# Mutating a minibinder against DOMON domain-containing protein Y73F4A.2

The target is DOMON domain-containing protein Y73F4A.2 from Caenorhabditis elegans.

Target sequence: KTCKYDSSDFEVYWRFANNSINMQFMNTDIKNNEWTGVGFGDDKNNFVGVFFMVSNNQVTVRTGSTTQHGPPTFTQSGTNTASVSTQALNYFPEDKTMSAVVQIPIQFNGRSLQSCQKWRFVKSGKIENGQLTRNDKSPKEKKVCPMECN

Starting binder: NSWLKERHQDVIDELKDSKEPAEVRLRALAKRAKAEVTDGNAAQIKKQVEEFYASVSDPRAQKLATKLIAAHEFYLGVLLNQ

Here is the predicted structure of the unmutated complex.
């Protein structure tokens, strides 16, 4: 069974399988040199997430943590429990659209994603001199129960 | 596979009244894909939509093709994860 989250800037599908959340993440209003992402956690001052950076008209993926008001702090790459699997990282500049297919383990960055909790969709921030900056816009929030897709 | 068929139906519905040449072509492609898509041919159909995207400049057709490509990418990723 496939779940959906849809808003003015996001079209996201996900399905729980094999102790992972399989997600298609699409942001339809993102410019080159911006970042976007999805965070997990009820605590607005500290949540973990998957972040997509668009630069040179290409998308890359990092994981880490952030606060509602701060830039992400990235997880050290190479740890199995912190890693996500990605496919199909695409950016369509004429459409201002990025898409990514990610497989996120339910034990992710020291937290379980199995329980019902808030998911936070960060629309955009800027990338300046290779560093992510924070946009003043608040993330869009949704209470999600990943295993109860109805 | 029924989920993918619904994603193609969404495009068919969005374009039901269009007379723009690229959009008519995409609607026809989506109708064929909806009828034919299976687990075994989902990758081939994705490639056909990618070729369509590259062949047109109509922004609405490109955006809808992008959505279909993403849907196929997600579906194929789920198959690999099973």
């Amino acid at each position: 069974k496939t779940c959906k989250y849809d808003s003015s800037d996001f079209e996201v599908y996900w399905r729980f399988a094999n102790n992972s959340i399989n997600m298609q993440f699409m942001n339809t209003d993102i410019k080159n040199n911006e970042w976007t992402g999805v965070g997990f956690g009820d605590d607005k001052n500290n949540f973990v997430g998957v972040f997509f950076m668009v630069s040179n008209n290409q998308v890359t993926v990092r994981t880490g943590s952030t606060t509602q008001h701060g830039p992400p702090t990235f997880t050290q790459s190479g740890t199995n429990t912190a890693s996500v699997s990605t496919q199909a990282l695409n950016y369509f500049p004429e459409d201002k659209t990025m898409s990514a297919v990610v497989q996120i383990p339910i034990q992710f960055n020291g937290r379980s994603l199995q329980s019902c909790q808030k998911w936070r969709f960060v629309k955009s921030g800027k990338i300046e001199n290779g560093q992510l900056t924070r946009n003043d816009k608040s993330p869009k929030e949704k209470k999600v129960c990943p295993m109860e897709c109805n | 596979n029924s989920w993918l068929k619904e994603r193609h139906q969404d495009v068919i519905d969005e374009l039901k009244d269009s007379k723009e040449p690229a959009e008519v072509r995409l609607r026809a492609l989506a109708k064929r894909a909806k009828a034919e898509v299976t687990d075994g041919n989902a990758a081939q159909i994705k490639k056909q939509v990618e070729e369509f995207y590259a062949s047109v400049s109509d922004p609405r057709a490109q955006k809808l093709a992008t959505k279909l490509i993403a849907a196929h990418e997600f579906y194929l990723g789920v198959l690999l994860n099973q």

Every structure and outcome here comes from computational prediction, and none has been measured.

## Variant 1: W3→S/Y53→Q

Problem: The binder's W3, in helix 1, rests against target T2 and Y13, and its Y53, in helix 3, against target F92. What happens when both become smaller and polar?

Solution: The variant ranks worse, so the starting design remains the incumbent. No reliable complex is predicted. Losing aromatic packing at separate sites is a plausible cause.

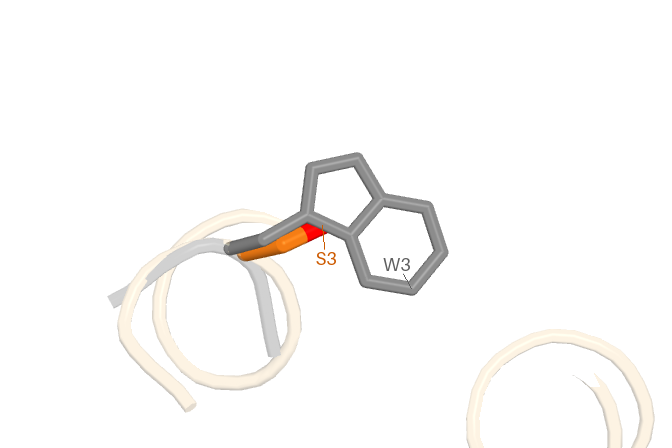
W3→S, with the old binder overlaid on the new pose, the old side chain gray and the new one orange; target residues, blue in close-ups, are too distant to appear. These views use one predicted model apiece and draw its polar contacts as dashes; the description keeps to bonds found in a majority of the models.

## Variant 2: A70→L/L80→N

Problem: On binder helix 4, A70 lies against target Q24, and L80 grazes target Q87. How do leucine at 70 and asparagine at 80 fare?

Solution: Predicted binding is essentially unchanged, and the incumbent stays. L70 reaches target S99 and V101, while N80 has no lasting partner. Hydrogen bonds appear elsewhere, but the binder's Y53 leaves target F92 and its E73 leaves target A88, so gains and losses may cancel.

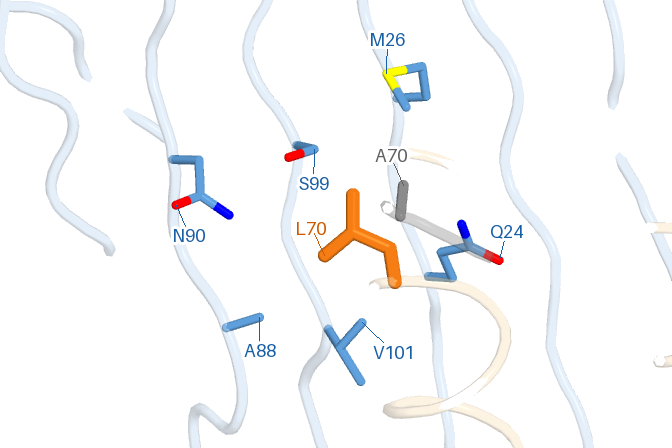
A70→L among target Q24, M26, S99 and V101.

## Variant 3: W3→F/Y53→K

Problem: Binder W3 touches target T2 and Y13, and binder Y53 touches target F92. What follows from a smaller ring at 3 and a positive charge at 53?

Solution: The predicted gain is large, and this variant becomes the incumbent. F3 keeps the tryptophan's partners, while K53 forms salt bridges with target E94 and D95. Binder R7 and K63 also gain hydrogen bonds. Matching lysine to an acidic patch probably helps, though neither mutation is tested alone.

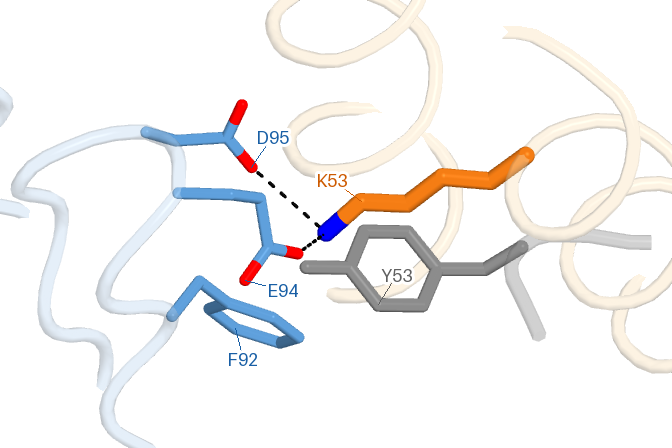
Y53→K beside target F92, E94 and D95.

## Variant 4: R7→V/E73→F

Problem: Binder R7, in helix 1, hydrogen-bonds to target Y13. Binder E73 lies against target A88 and hydrogen-bonds to target N90. Do hydrophobic side chains suit these places?

Solution: The calculation strongly disfavors the pair, which is dropped. It yields no trustworthy arrangement to inspect, but neither new side chain can make the old hydrogen bonds, which may explain the loss.

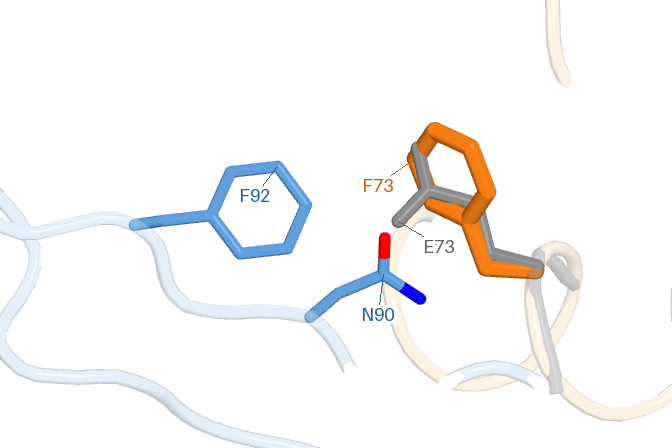
E73→F near target N90 and F92, with the old binder overlaid on the new pose.

## Variant 5: F3→Y/K53→N

Problem: Binder F3 sits against target T2 and Y13, and binder K53 pairs with target E94 and D95. What if the ring gains a hydroxyl and the lysine becomes a short amide?

Solution: Predicted binding is greatly reduced, and the incumbent holds. The binder shifts, with Y3 keeping its packing and adding a hydrogen bond to target Q24. N53 loses touch with the acidic patch, and the missing salt bridges likely outweigh the new bond.

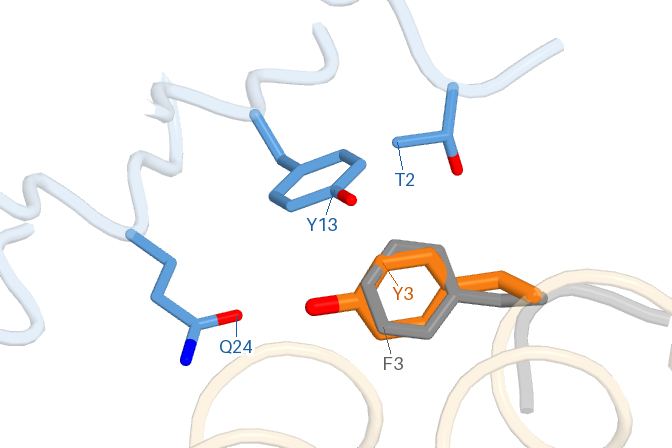
F3→Y with target T2, Y13 and Q24.

## Variant 6: T38→K/I45→V

Problem: Neither T38, in a binder loop, nor I45, in binder helix 3, consistently touches the target. What do lysine and valine do there?

Solution: This variant ranks far worse and is discarded. No dependable complex emerges, and the contacts do not explain why. An effect on the binder's own fold is possible.

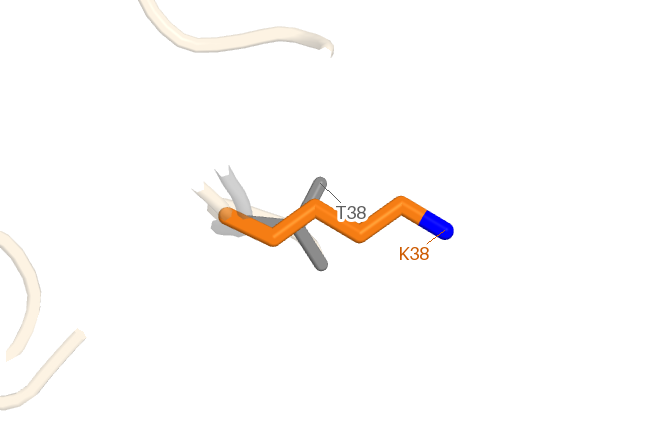
T38→K, with no target residue near enough to draw.

## Variant 7: T66→K/E73→M

Problem: Binder T66, in helix 4, touches target F92 and hydrogen-bonds to target D95. Binder E73 meets target A88 and N90. How do lysine and methionine compare?

Solution: They bring a large predicted loss and are not kept. The binder's placement is uncertain. Lysine might complement target D95 in charge but may fit poorly in threonine's space, and methionine probably gives up the hydrogen bond to target N90.

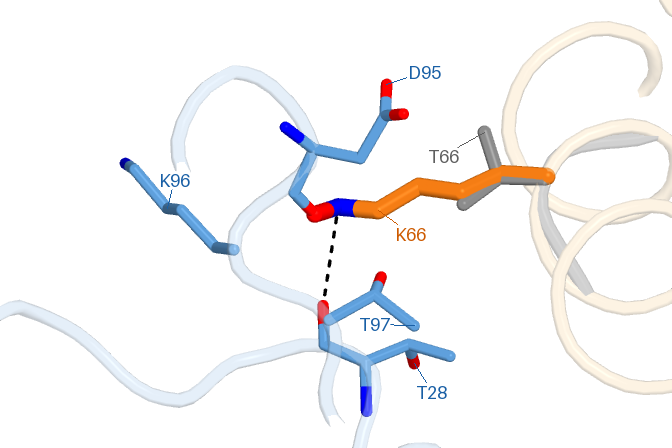
T66→K near target T28, D95, K96 and T97, with the old binder overlaid on the new pose.

## Variant 8: K67→L/E73→S/G77→K

Problem: Along binder helix 4, K67 forms a salt bridge with target E11, E73 bonds to target N90, and G77 brushes target Q87. What comes of leucine, serine and lysine here?

Solution: The trio is predicted to weaken binding sharply, leaving the incumbent in place. No convincing pose is found. Leucine cannot keep the salt bridge and serine may be too short to reach target N90, but the causes cannot be separated.

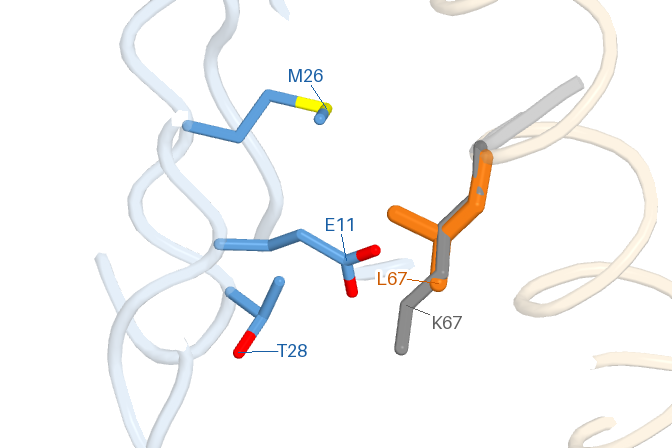
K67→L beside target E11, M26 and T28.

## Variant 9: D10→L/Q62→Y/A70→F

Problem: These binder residues make only light contact: D10 with target K4 and Y13, Q62 with target E94 and D95, and A70 with target Q24, M26 and S99. What does added hydrophobic bulk do?

Solution: The design ranks far worse and is set aside. Without a credible complex the reason is uncertain. Phenylalanine may be too bulky at 70, or leucine may suit the charged neighborhood of position 10 poorly.

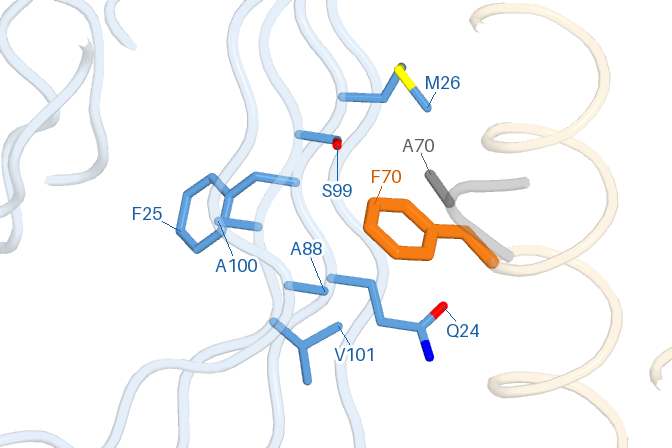
A70→F among target Q24, M26, A88, S99 and V101.

## Variant 10: A70→L/E73→Q

Problem: Binder A70 skims target Q24, M26 and S99, while binder E73 contacts target A88 and N90. How does leucine at 70 fare alongside a neutral amide at 73?

Solution: Predicted binding is improved, making this the incumbent. L70 nestles against target M26, N90, F92 and S99, with a backbone hydrogen bond to target Q24. Q73 preserves the glutamate's contacts. Leucine plausibly fills space over the target's strands, although it gave no net gain in variant 2, so context seems to matter.

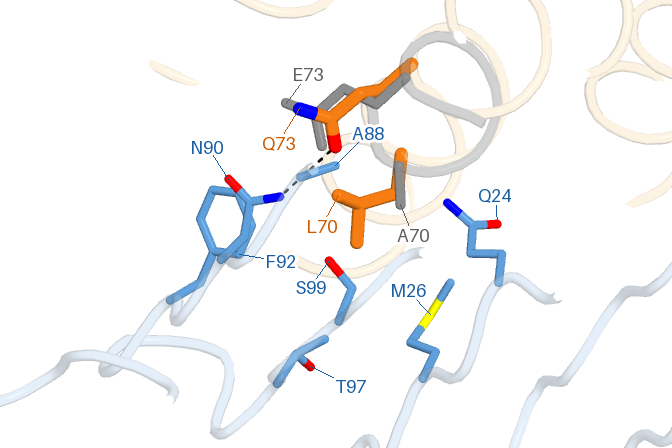
A70→L/E73→Q with target Q24, M26, A88, N90, F92 and S99.

## Variant 11: R7→D/Q62→H

Problem: Binder R7 bonds to target Y13 but lies near the like-charged target K4. Binder Q62 just reaches target D95. What results from reversing the charge at 7 and placing histidine at 62?

Solution: The result is a predicted loss, and the incumbent stands. D7 pairs with target K4 and still bonds to Y13, but sits near the target's negative E11. H62 hydrogen-bonds to target D95, while binder K53 loses its salt bridges. The new contacts seem not to repay those costs.

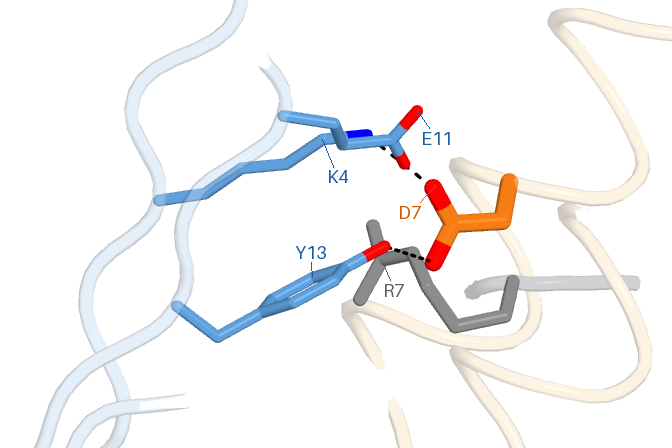
R7→D with target K4, E11 and Y13.

## Variant 12: R7→I/Q62→R/L79→P

Problem: In the binder, R7 bonds to target Y13, Q62 grazes target D95, and L79, late in helix 4, leans on target R15. How do isoleucine, arginine and proline perform?

Solution: They are strongly disfavored by the calculation and go no further. In a shifted pose, I7 touches target K4 and Y13, R62 bridges to target E94 and D95, and P79's backbone bonds to target Q87. Binder K53 loses its bridge to target E94. Proline may distort the helix, and arginine may compete with K53.

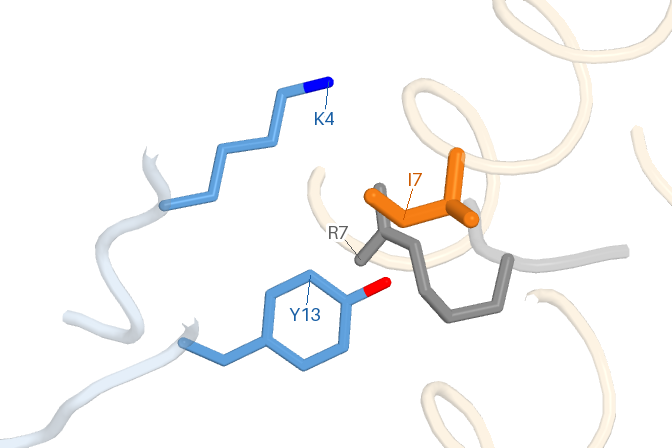
R7→I beside target K4 and Y13.

## Variant 13: K67→N/Q73→I

Problem: Binder K67 pairs with target E11, and binder Q73 touches target A88 and hydrogen-bonds to N90 on the same strand. What happens with asparagine and isoleucine?

Solution: Predicted binding falls steeply, so neither mutation is kept. Both new side chains only graze the old partners. The likely cost is the salt bridge and hydrogen bond that the longer polar residues supplied.

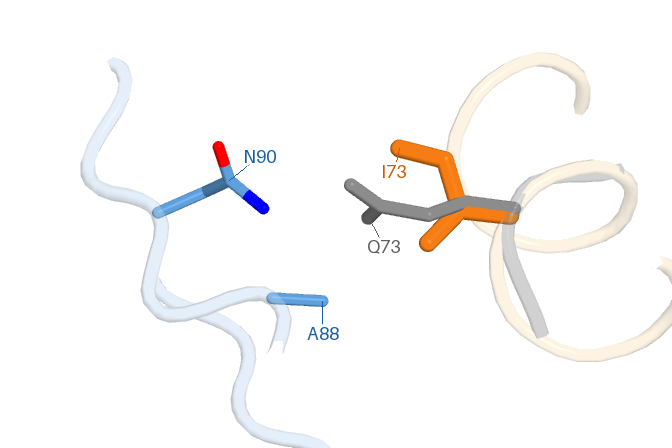
Q73→I next to target A88 and N90.

## Variant 14: R7→Y/T66→L/L79→W

Problem: The binder's R7 and T66 hydrogen-bond to target Y13 and D95 respectively, and its L79 rests on target R15. What do tyrosine, leucine and tryptophan offer?

Solution: The combination ranks far worse than the incumbent, which remains. Y7 lies against target Y13, L66 against target F92, D95 and T97, and W79 against target T2 and R15. The old hydrogen bonds vanish, however, and binder F3 leaves target Y13. Extra packing appears a poor substitute.

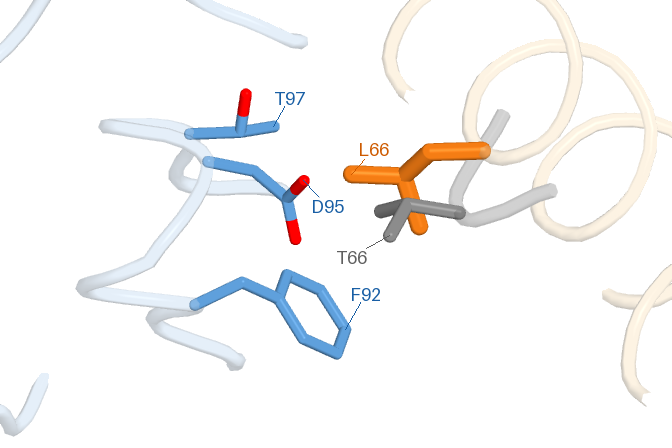
T66→L with target F92, D95 and T97.

## Variant 15: R7→M/F74→N/L79→E

Problem: Binder F74 spreads across target Y13, N22, M23, Q24 and V101, while binder R7 and L79 contact target Y13 and R15 respectively. What follows from methionine at 7, asparagine at 74 and glutamate at 79?

Solution: A large predicted loss follows, and the incumbent is retained. The binder repositions, with M7 on target Y13 and M26, and N74 hydrogen-bonding to target Q24, N90 and S99. E79 finds no stable partner. Polar bonds probably cannot replace the ring's broad packing.

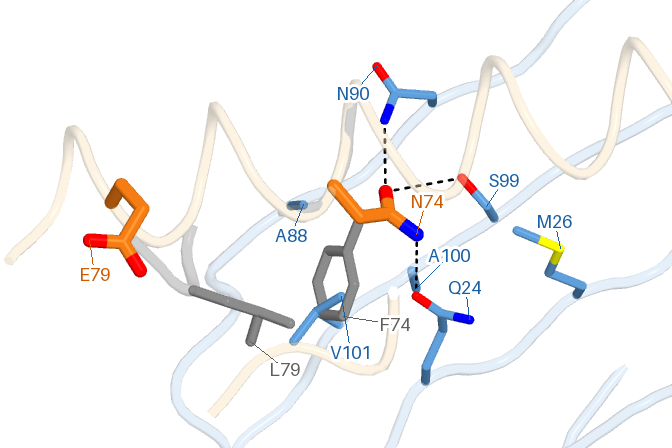
F74→N/L79→E with target Q24, N90, S99 and V101, the old binder overlaid on the new pose.

## Variant 16: R27→S/K47→Q/G77→I

Problem: Binder R27, in helix 2, and K47, in helix 3, have no lasting target contact, and binder G77 brushes target Q87. What do serine, glutamine and isoleucine change?

Solution: Together they are predicted to strengthen binding, and the variant becomes the incumbent. I77 now packs against target Q87, while S27 and Q47 stay off the interface. Replacing glycine may add contact surface and steady helix 4, though the other mutations could contribute.

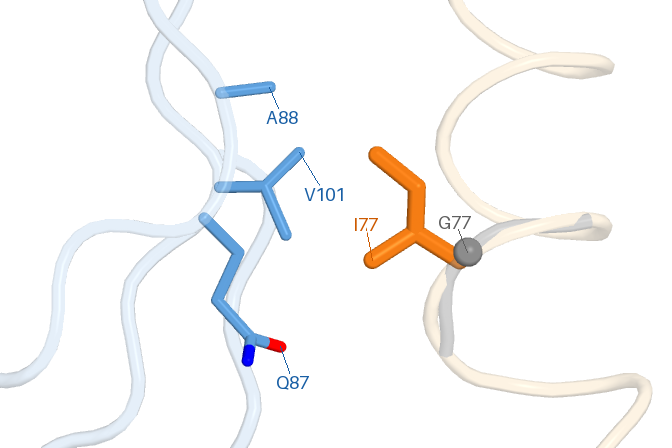
G77→I near target Q87, A88 and V101.

## Variant 17: Q62→K/Q73→E

Problem: Binder Q62 lightly touches target D95, and binder Q73 contacts target A88 and N90. What if both amides become charged?

Solution: The variant ranks about the same, so the incumbent stays. K62 gains a salt bridge to target E94 as binder K53 loses its own, apparently an even trade. E73 keeps the hydrogen bond to target N90, suggesting that either glutamate or glutamine serves there.

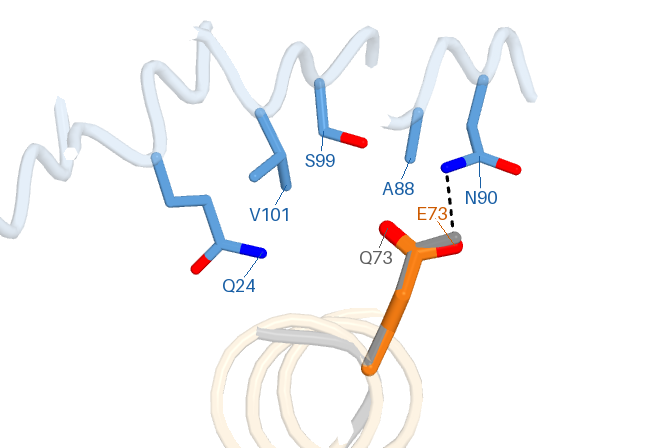
Q73→E with target Q24, A88 and N90.

## Variant 18: D10→T/F74→Q/L79→E

Problem: In the incumbent, D10 forms a salt bridge with target K4, F74 covers the patch around target Y13 and V101, and L79 lies on target R15. How do threonine, glutamine and glutamate fare?

Solution: Predicted binding is much reduced, and the mutations are dropped. The pose moves, and Q74 touches target Q24 and V101 while bonding to the backbone of target F25 and A100. T10 makes only glancing contact, and E79 nothing steady. As in variant 15, losing hydrophobic packing at 74 and 79 is a likely cause.

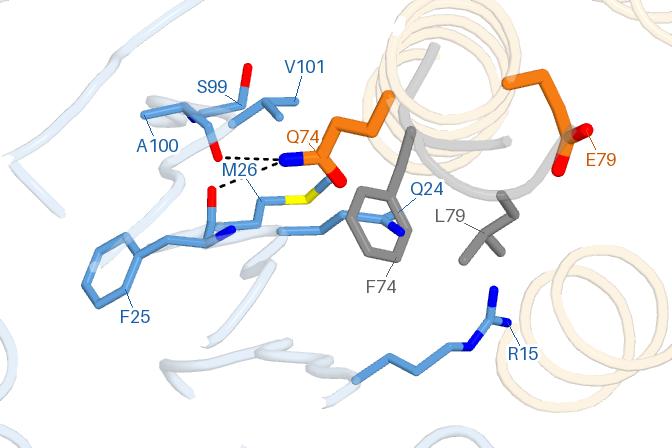
F74→Q/L79→E with target R15, Q24, F25, A100 and V101.

## The final design

The best design is variant 16, which ranks far better than the start and carries W3→F/R27→S/K47→Q/Y53→K/A70→L/E73→Q/G77→I.

Final binder: NSFLKERHQDVIDELKDSKEPAEVRLSALAKRAKAEVTDGNAAQIKQQVEEFKASVSDPRAQKLATKLILAHQFYLIVLLNQ

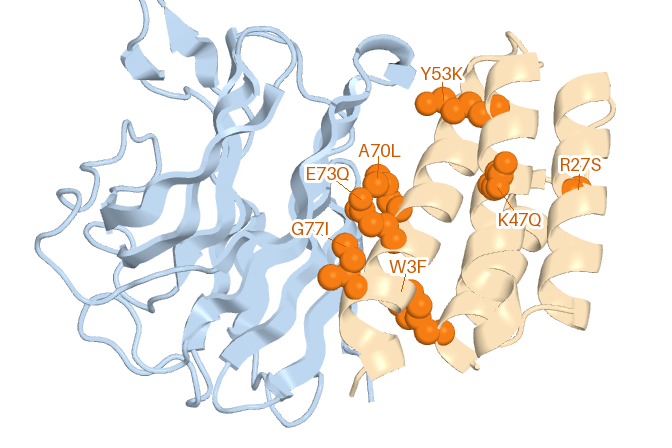
The whole final complex, with the target pale blue, the binder pale orange, and side chains that differ from the start as orange spheres.

## What this target wants from a binder

The predictions favor a helix that lays hydrophobic side chains across the target's strands. On binder helix 4, L70 covers target M26 and F92, F74 spans target Y13 and V101, and I77, V78 and L79 meet target Q87, N22 and R15 respectively. From helix 1, F3 adds an aromatic ring against target T2 and Y13.

Around this core, they favor matched polar partners. Binder K53 faces target E94 and D95, K67 faces target E11, and D10 faces target K4. Hydrogen bonds link binder R7 to target Y13, T66 to target D95, K63 to the target backbone, and glutamine or glutamate at 73 to target N90.

The calculation disfavors variants with hydrophobic residues at binder positions 7, 66 or 73, polar residues at 74, or neutral replacements for the lysines at 53 and 67. Extra positive charge at 62 brings no predicted gain, and mutations away from the interface are not automatically safe. Because every variant combines mutations, these preferences for individual positions remain inferences.